Nanobody recognition of a mixed apolar and charged surface on a Chitinimonas SH3 domain-containing protein

A site made of β-strands and adjoining loops poses a problem of fit: a binder must cover apolar side chains without depriving the nearby backbone and charged groups of polar partners. The target here, an SH3 domain-containing protein from Chitinimonas, presents such a surface, with leucine, phenylalanine and alanine beside histidine, arginine and acidic residues. The binder is a 126-residue nanobody. All structures and binding outcomes described here are computed rather than measured.

Target sequence: MRLALFSKGIAAGLLGLAAISATALEFRSVAEHGAVFYDTPSAQAKRLFVASKGLPVEVLVDNKDWLRVRDQSGALAWVEKKTLSAKRTVVVAQSKAEVRSAADIKASLLFTAEKAVLFDLLETGKTGWVKVRHRDGAMGYIRIEEVWGI

Starting nanobody sequence: QVQLVESGGGLVQAGDSLRLSCAASGRTFSDYAMGWFRQALGKEREFVAVISRSGGLTYYTDSVKGRFTISRDNAKNTVYLQMNSLKPEDTAVYYCARDKRTTGIPGVGPSDYDYWGQGTQVTVSS

The two are predicted to dock like this:
Amino acid sequence: MRLALFSKGIAAGLLGLAAISATALEFRSVAEHGAVFYDTPSAQAKRLFVASKGLPVEVLVDNKDWLRVRDQSGALAWVEKKTLSAKRTVVVAQSKAEVRSAADIKASLLFTAEKAVLFDLLETGKTGWVKVRHRDGAMGYIRIEEVWGI
Amino acid sequence: QVQLVESGGGLVQAGDSLRLSCAASGRTFSDYAMGWFRQALGKEREFVAVISRSGGLTYYTDSVKGRFTISRDNAKNTVYLQMNSLKPEDTAVYYCARDKRTTGIPGVGPSDYDYWGQGTQVTVSS
């Protein structure tokens, strides 16, 4: 709290940079199928799981060639930075997600996506909705509470 | 050419379950969404359910939601319709069909489909 000397009045450029980085969660996605996640930052470490292309993760620690990340369950792992992409994705976190033609609960239901289905994140909604695209080309709007990776 | 062959129809009592299968020929099955339609005597063919090419996206007509489940096995070139809690209103010939398109939202109208099976009769008695 006393570090509020990063206050808005000190330096516009510095405050702008600090405010942007302080308020944003860092998400990345698995760049290609077969990314391996480890219990320590070593290729000789215990392999915890293997991830599909597009799986979103939250970056917690940047250790040069390795990232410590969190998945949607809150599980922690180490992954090689080179196996992740800055491309934003979301994953269906509920038993299903309803994808609609507009960011409105009254909009037409286009289709239902099952738990663990991945989408490219196209737009973040200010009103509790996100615009997404499936790898099959289908696009639409999902309620933010039905997905993880934002 | 693609051939679609449905099986698993029959005569059952209200409340029973049936599982329909549709076997597809050819090497391109996994490129297409697959749908189930039905046609009751004297009525137009109506949409029942569709599943995306990967199996991750589904859509159902309102009258079957919660009772019917569409699924697919791309290794076996087969799409399924699990029909639970059957009602006399479900009596129809059931058709398997392939969406014309390889991308986009799966179709819900008969004109969106380019190949059709011969149909399998489902009869639900009260």
């Amino acid at each position: 709290m006393r570090l509020a000397l990063f206050s808005k009045g000190i330096a516009a450029g510095l405050l702008g940079l600090a405010a942007i980085s302080a308020t944003a969660l860092e998400f990345r996605s698995v760049a290609e199928h077969g990314a391996v996640f480890y219990d320590t930052p070593s290729a000789q470490a215990k392999r915890l799981f293997v991830a599909s292309k597009g799986l979103p993760v939250e970056v917690l620690v940047d250790n040069k060639d390795w990232l410590r990340v969190r998945d949607q369950s809150g599980a922690l792992a180490w992954v090689e930075k080179k196996t992740l992409s800055a491309k934003r994705t979301v994953v269906v976190a509920q038993s299903k997600a309803e994808v609609r033609s507009a960011a409105d609960i009254k909009a037409s239901l286009l289709f239902t996506a099952e738990k663990a289905v991945l989408f490219d994140l196209l737009e973040t909604g200010k009103t509790g909705w996100v615009k997404v695209r499936h790898r099959d080309g289908a696009m639409g709007y999902i309620r933010i509470e039905e997905v993880w990776g934002i | 050419q693609v051939q679609l062959v449905e099986s698993g129809g029959g005569l059952v009592q209200a409340g029973d379950s049936l599982r329909l299968s549709c076997a597809a020929s050819g090497r391109t099955f996994s490129d297409y969404a697959m749908g189930w339609f039905r046609q009751a005597l004297g009525k137009e063919r109506e949409f029942v359910a569709v599943i995306s090419r990967s199996g991750g996206l589904t859509y159902y007509t309102d009258s079957v939601k919660g009772r019917f489940t569409i699924s697919r096995d791309n290794a076996k070139n087969t799409v399924y319709l699990q029909m639970n809690s059957l009602k006399p209103e479900d009596t129809a010939v059931y058709y398997c069909a392939r969406d014309k398109r390889t991308t986009g939202i799966p179709g819900v109208g008969p004109s969106d489909y380019d190949y059709w099976g011969q149909g399998t009769q489902v009869t639900v008695s009260s």

Numbering is sequential along each chain and follows no antibody scheme. In the starting model, the binder's CDR2 loop supplies most of the interface. Arg53 forms a salt bridge with target Asp136, to which Ser54 also hydrogen-bonds. Gly56 and Thr58 make backbone hydrogen bonds to the backbone of target Glu114 and Thr112, respectively. Leu57 lies against target Phe111, Ala113 and His134, and Tyr59 against target Leu109. In CDR3, Gly104 bonds backbone to backbone with target Asp136, while Ile105 covers target Leu110, Phe111 and Ala138. Each trial mutates the parent sequence, meaning the best binder so far, and is compared with it.

1. Ser54Asn, Gly56Leu and Leu57Tyr, all in CDR2, give a predicted loss. The model cannot place the variant reliably, so its contacts are unknown. In the parent sequence, Ser54 bonds to target Asp136, Gly56 pairs with target Glu114, and Leu57 meets the patch around target Ala113. Larger side chains may crowd this close approach, though no single mutation can be blamed.

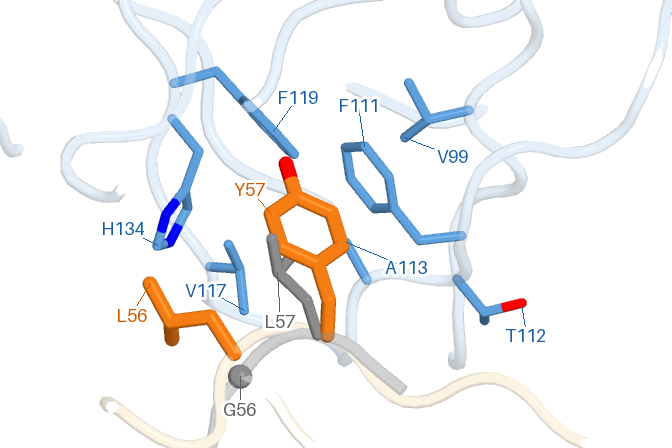
Leu57Tyr and Gly56Leu laid onto the earlier pose, with old side chains gray, new ones orange and target residues, including Phe111, Ala113 and His134, blue. Dashes in these pictures mark polar contacts in a single prediction; some don't hold up in repeat predictions, and the text doesn't count them.

2. With Arg101Lys and Ile105Phe in CDR3, the design ranks lower. Arg101 has no stable target contact, whereas Ile105 rests on target Leu110, Phe111 and Ala138. Both mutations preserve broad chemical character, one cationic and one apolar, yet no dependable complex emerges. The contacts do not explain why.

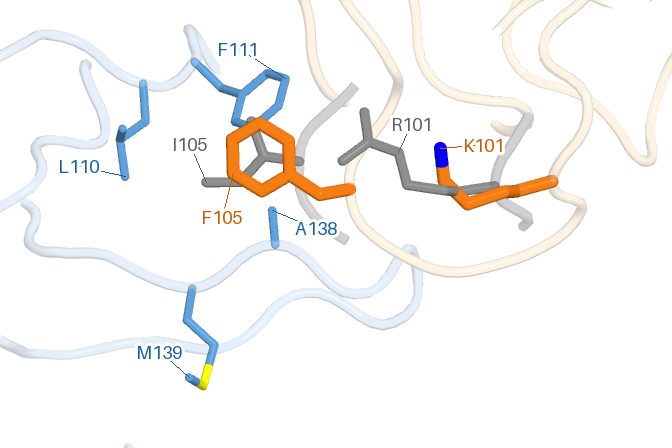
Ile105Phe and Arg101Lys, shown with target Leu110, Phe111, Ala138 and Met139.

3. Ser52Tyr in CDR2 and Asp99Thr in CDR3 produce a predicted gain, and the variant becomes the parent sequence. Ser52 only grazes target Asp136, but the tyrosine reaches target Phe111 and Ala138, apolar partners suited to its ring. Binder Ser54 also gains a backbone hydrogen bond to target Asp136. Position 99 loses a negative charge and has no lasting target contact before or after. This trial alone cannot apportion the credit.

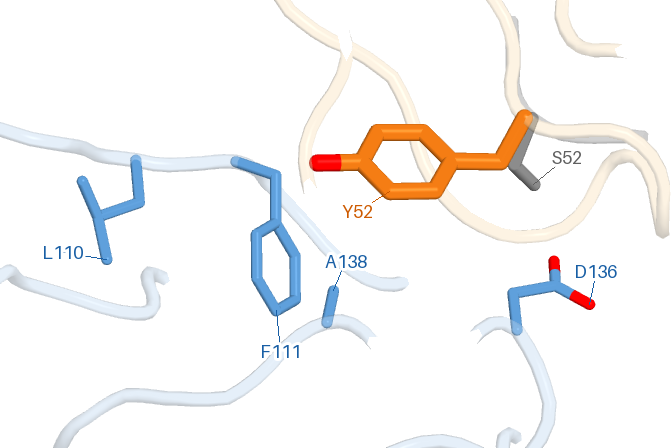
Ser52Tyr, shown with target Leu110, Phe111, Asp136 and Ala138.

4. Tyr52Ser, Arg101Lys and Ile105Phe bring a large predicted gain and are carried forward with Thr99. The restored Ser52 gives up the tyrosine's packing, Ser54 loses its hydrogen bonds to target Asp136, and Lys101 makes no stable contact. Phe105 trades the broader reach of isoleucine for contact with target Phe111, plausibly a favorable pairing of aromatic rings. This sequence differs from that of trial 2 only by Asp99Thr, so that mutation is decisive in this background. It may act indirectly, by altering how CDR3 presents Phe105.

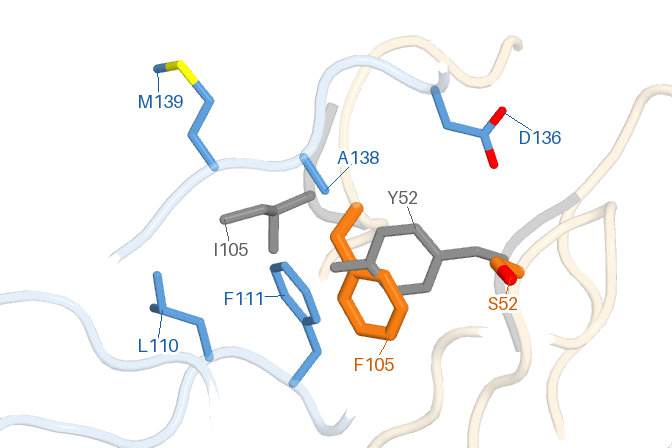
Ile105Phe and Tyr52Ser, shown with target Leu110, Phe111, Asp136 and Ala138.

5. Ser54Gly and Phe105Tyr make the nanobody far less likely to bind, by the model. Position 54 loses its light contact with target His134, Arg135 and Asp136, and the ring at 105 shifts from target Phe111 to Ala138. The added hydroxyl may be awkward to bury on this apolar patch, while glycine may loosen CDR2.

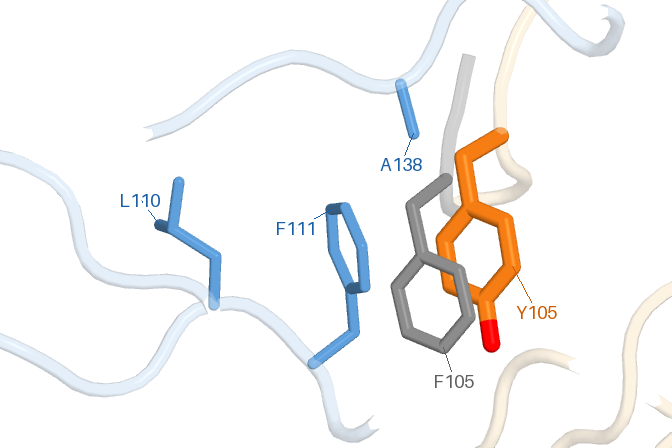
Phe105Tyr, shown with target Leu110, Phe111 and Ala138.

6. Ser52Asp, Thr102Ile and Gly104Glu cause a large predicted loss, with no reliable binding arrangement. In the parent sequence, Ser52 brushes target Asp136 and Gly104 bonds to its backbone, while Thr102 has no consistent partner. The new carboxylates would therefore lie near an acidic target residue, making repulsion a reasonable inference.

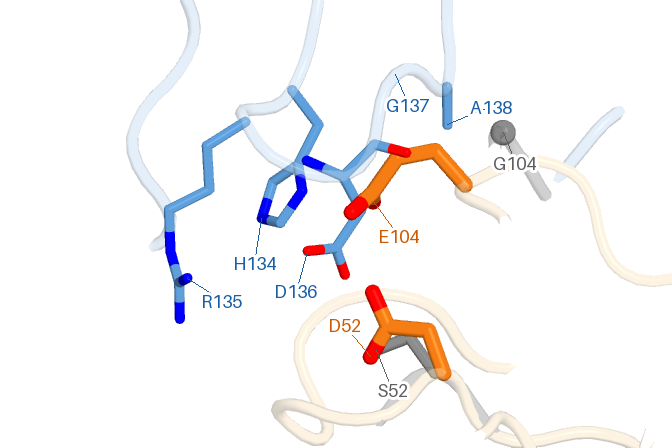
Gly104Glu and Ser52Asp laid onto the earlier pose, with target His134, Arg135 and Asp136.

7. The CDR2 variant Ser54Asp, Gly56Val and Leu57Val ranks far lower, and its position on the target is uncertain. Aspartate would bring negative charge toward target Asp136, and a β-branched residue at 56 could strain the backbone pairing with target Glu114. Valine at 57 remains apolar but may be too short to span target Phe111, Ala113 and His134 as leucine does.

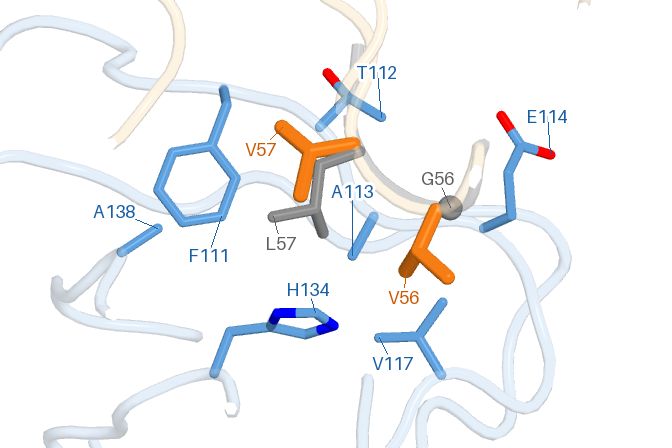
Leu57Val and Gly56Val laid onto the earlier pose, with target Phe111, Ala113, Glu114 and His134.

8. Combining Ser54Arg, Gly104Ser and Phe105Trp gives a large predicted loss. The model settles on no clear complex. Arginine might complement target Asp136, but Ser54 also borders target Arg135. In CDR3, the extra bulk may disturb the backbone bond from position 104 to target Asp136, or the neighboring ring's fit against target Phe111.

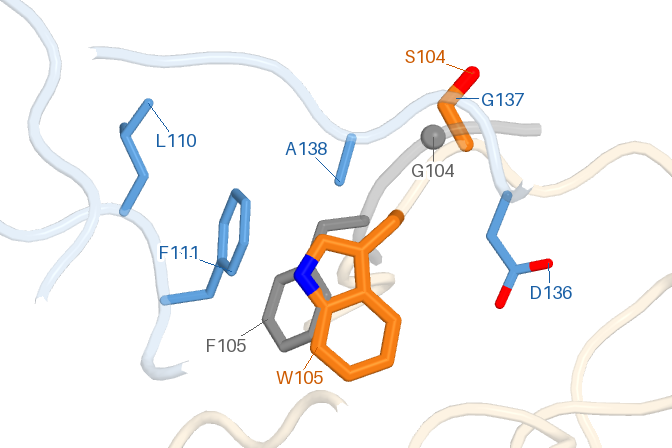
Phe105Trp and Gly104Ser, shown with target Leu110, Phe111, Asp136 and Ala138.

9. With Thr102Ser and Gly104Phe in CDR3, the nanobody ranks lower. Position 102 still has no stable contact. Phe104 keeps the backbone bond to target Asp136, so that bond does not strictly require glycine. Its ring now lies against target Phe111, but binder Phe105 loses that same contact. The adjacent phenylalanines appear to compete for one surface.

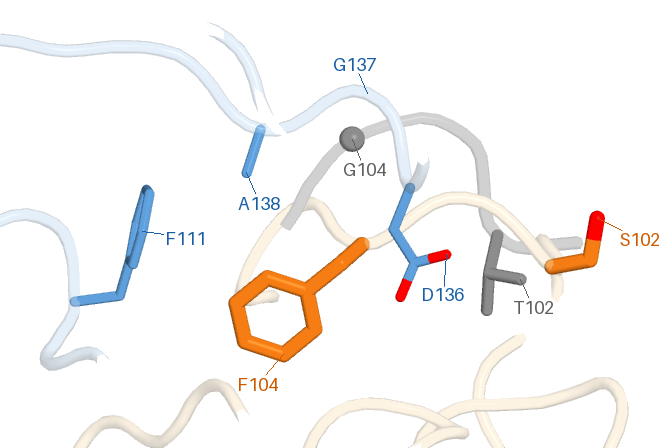
Gly104Phe and Thr102Ser, shown with target Phe111, Asp136, Gly137 and Ala138.

10. Gly56Asn and Leu57Val leave the design far less likely to bind, by the model, and without a trustworthy placement. Asparagine tolerates many of the backbone conformations open to glycine, but adds bulk beside the bond to target Glu114. As in trial 7, valine may cover the patch around target Ala113 poorly. The two effects cannot be separated.

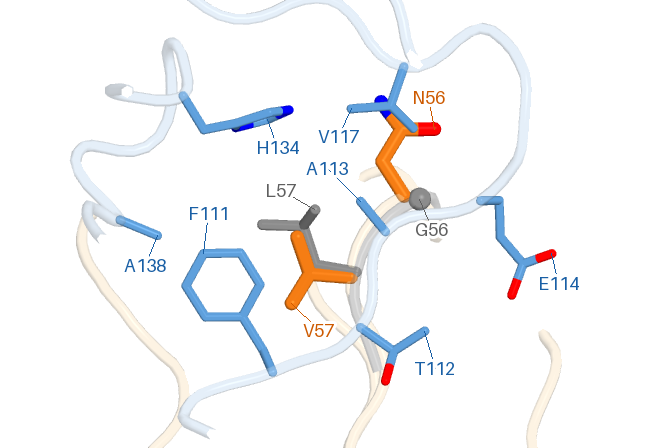
Leu57Val and Gly56Asn laid onto the earlier pose, with target Phe111, Ala113, Glu114 and His134.

11. For Ser54Ala, Thr58Asp and Thr102Asn, the predicted loss is large, and the complex is poorly defined. Of the residues replaced, Thr58 has the clearest role, pairing with the backbone of target Thr112. Aspartate favors extended strands less than threonine does and could be repelled by target Glu114. The other mutations may also contribute.

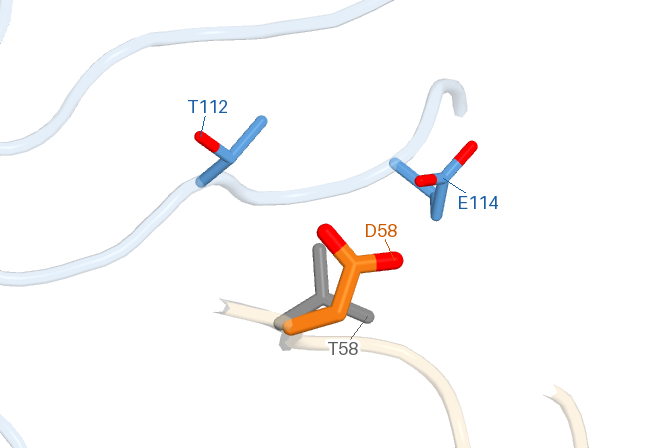
Thr58Asp laid onto the earlier pose, with target Thr112 and Glu114.

12. A design carrying Gly56Ser and Leu57Met ranks lower. Ser56 retains the backbone bond to target Glu114, Met57 still meets target Phe111, Ala113 and His134, and binder Phe105 even adds contact with target Ala138. The contacts thus do not account for the loss, although ordering a flexible methionine may carry a cost. This pairing of a small residue with a long apolar one does at least preserve the modelled binding mode.

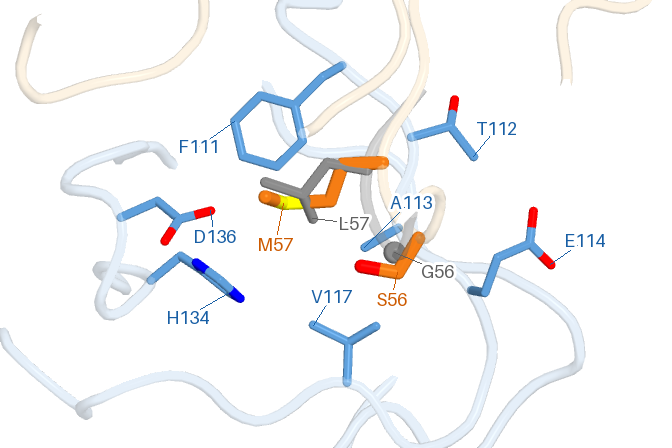
Leu57Met and Gly56Ser, shown with target Phe111, Ala113, Glu114 and His134.

13. Ser52Arg and Tyr59Ile, both in CDR2, lead to a large predicted loss and no credible pose. In the parent sequence, Tyr59 spreads across target Leu109, Leu110 and Phe111, a surface that the smaller isoleucine probably cannot cover. Any attraction between Arg52 and target Asp136, which Ser52 lightly touches, fails to rescue the variant.

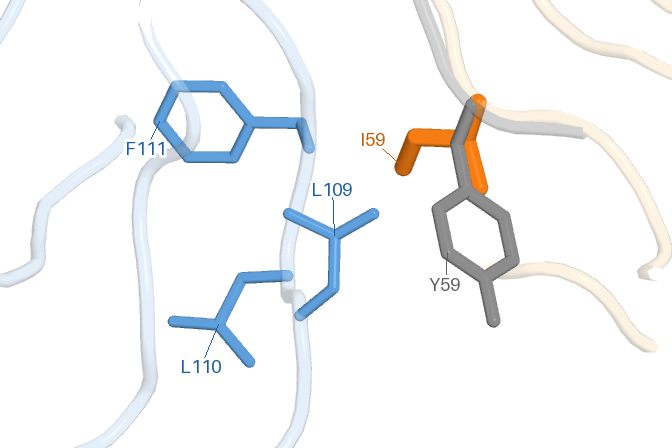
Tyr59Ile laid onto the earlier pose, with target Leu109, Leu110 and Phe111.

14. After Leu57Val and Thr58Gly, the nanobody ranks far lower and cannot be placed with confidence. Valine would shorten the side chain facing target Phe111, Ala113 and His134, while glycine could slacken the strand that pairs with target Thr112. Every variant containing Val57 fares badly, though that mutation never appears alone.

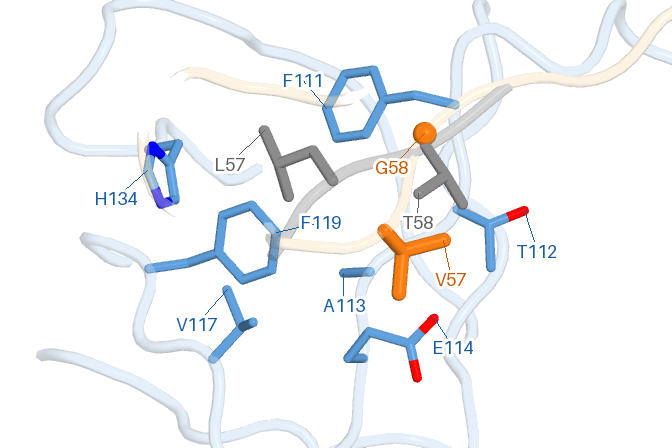
Leu57Val and Thr58Gly laid onto the earlier pose, with target Phe111, Thr112, Ala113 and His134.

15. Asp31Arg in CDR1, with Gly109Asp and Ser111Gly in CDR3, makes binding less likely, by the model. None of these binder positions touches the target consistently, before or after. Contacts offer no explanation, although altered charge or loop flexibility might be responsible.

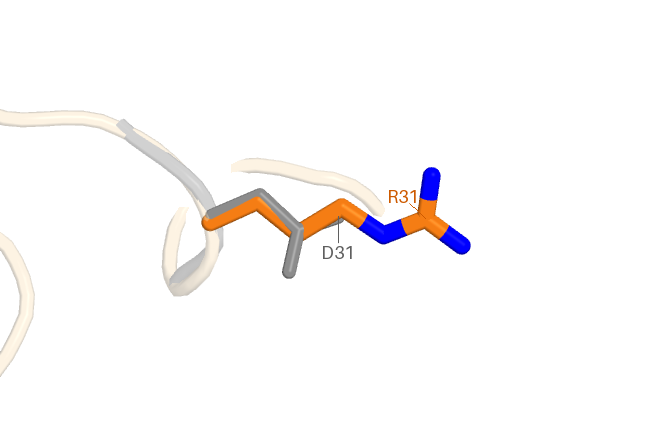
Asp31Arg, with no target residue near enough to be drawn.

The best design overall comes from trial 4. It differs from the start by Asp99Thr, Arg101Lys and Ile105Phe, ranks far higher, and has a confidently predicted interface.

Final nanobody sequence: QVQLVESGGGLVQAGDSLRLSCAASGRTFSDYAMGWFRQALGKEREFVAVISRSGGLTYYTDSVKGRFTISRDNAKNTVYLQMNSLKPEDTAVYYCARTKKTTGFPGVGPSDYDYWGQGTQVTVSS

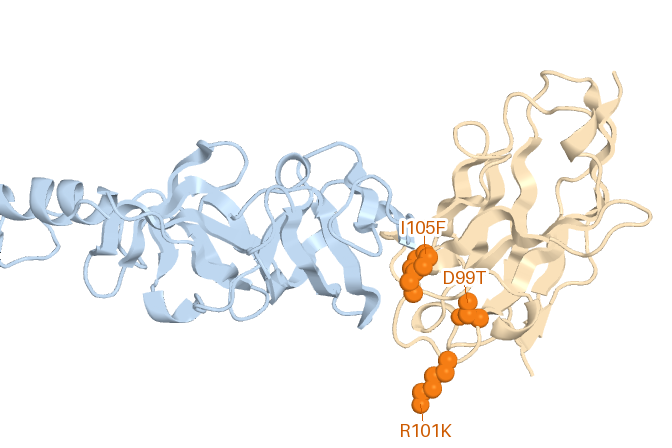
The whole final complex, with the target pale blue, the binder pale orange and side chains that differ from the start as orange spheres.

Against this target, the predictions favor a binder that combines backbone pairing with apolar cover of target Phe111. In CDR2, this means glycine at 56 and threonine at 58 bonding to target Glu114 and Thr112, leucine at 57 reaching target Phe111, Ala113 and His134, and a broad tyrosine ring at 59 over target Leu109 to Phe111. Target Asp136 is met by the positive charge of binder Arg53 and the backbone of binder Gly104. At 105 the favored design has phenylalanine, supported by Thr99 from outside the interface.

The predictions disfavor acidic residues near target Asp136, added bulk at binder positions 56 and 104, shorter side chains at 57 and 59, poor strand formers at 58, and tyrosine or tryptophan at 105. Because these mutations are tested in combination, each caution remains an inference about the individual position.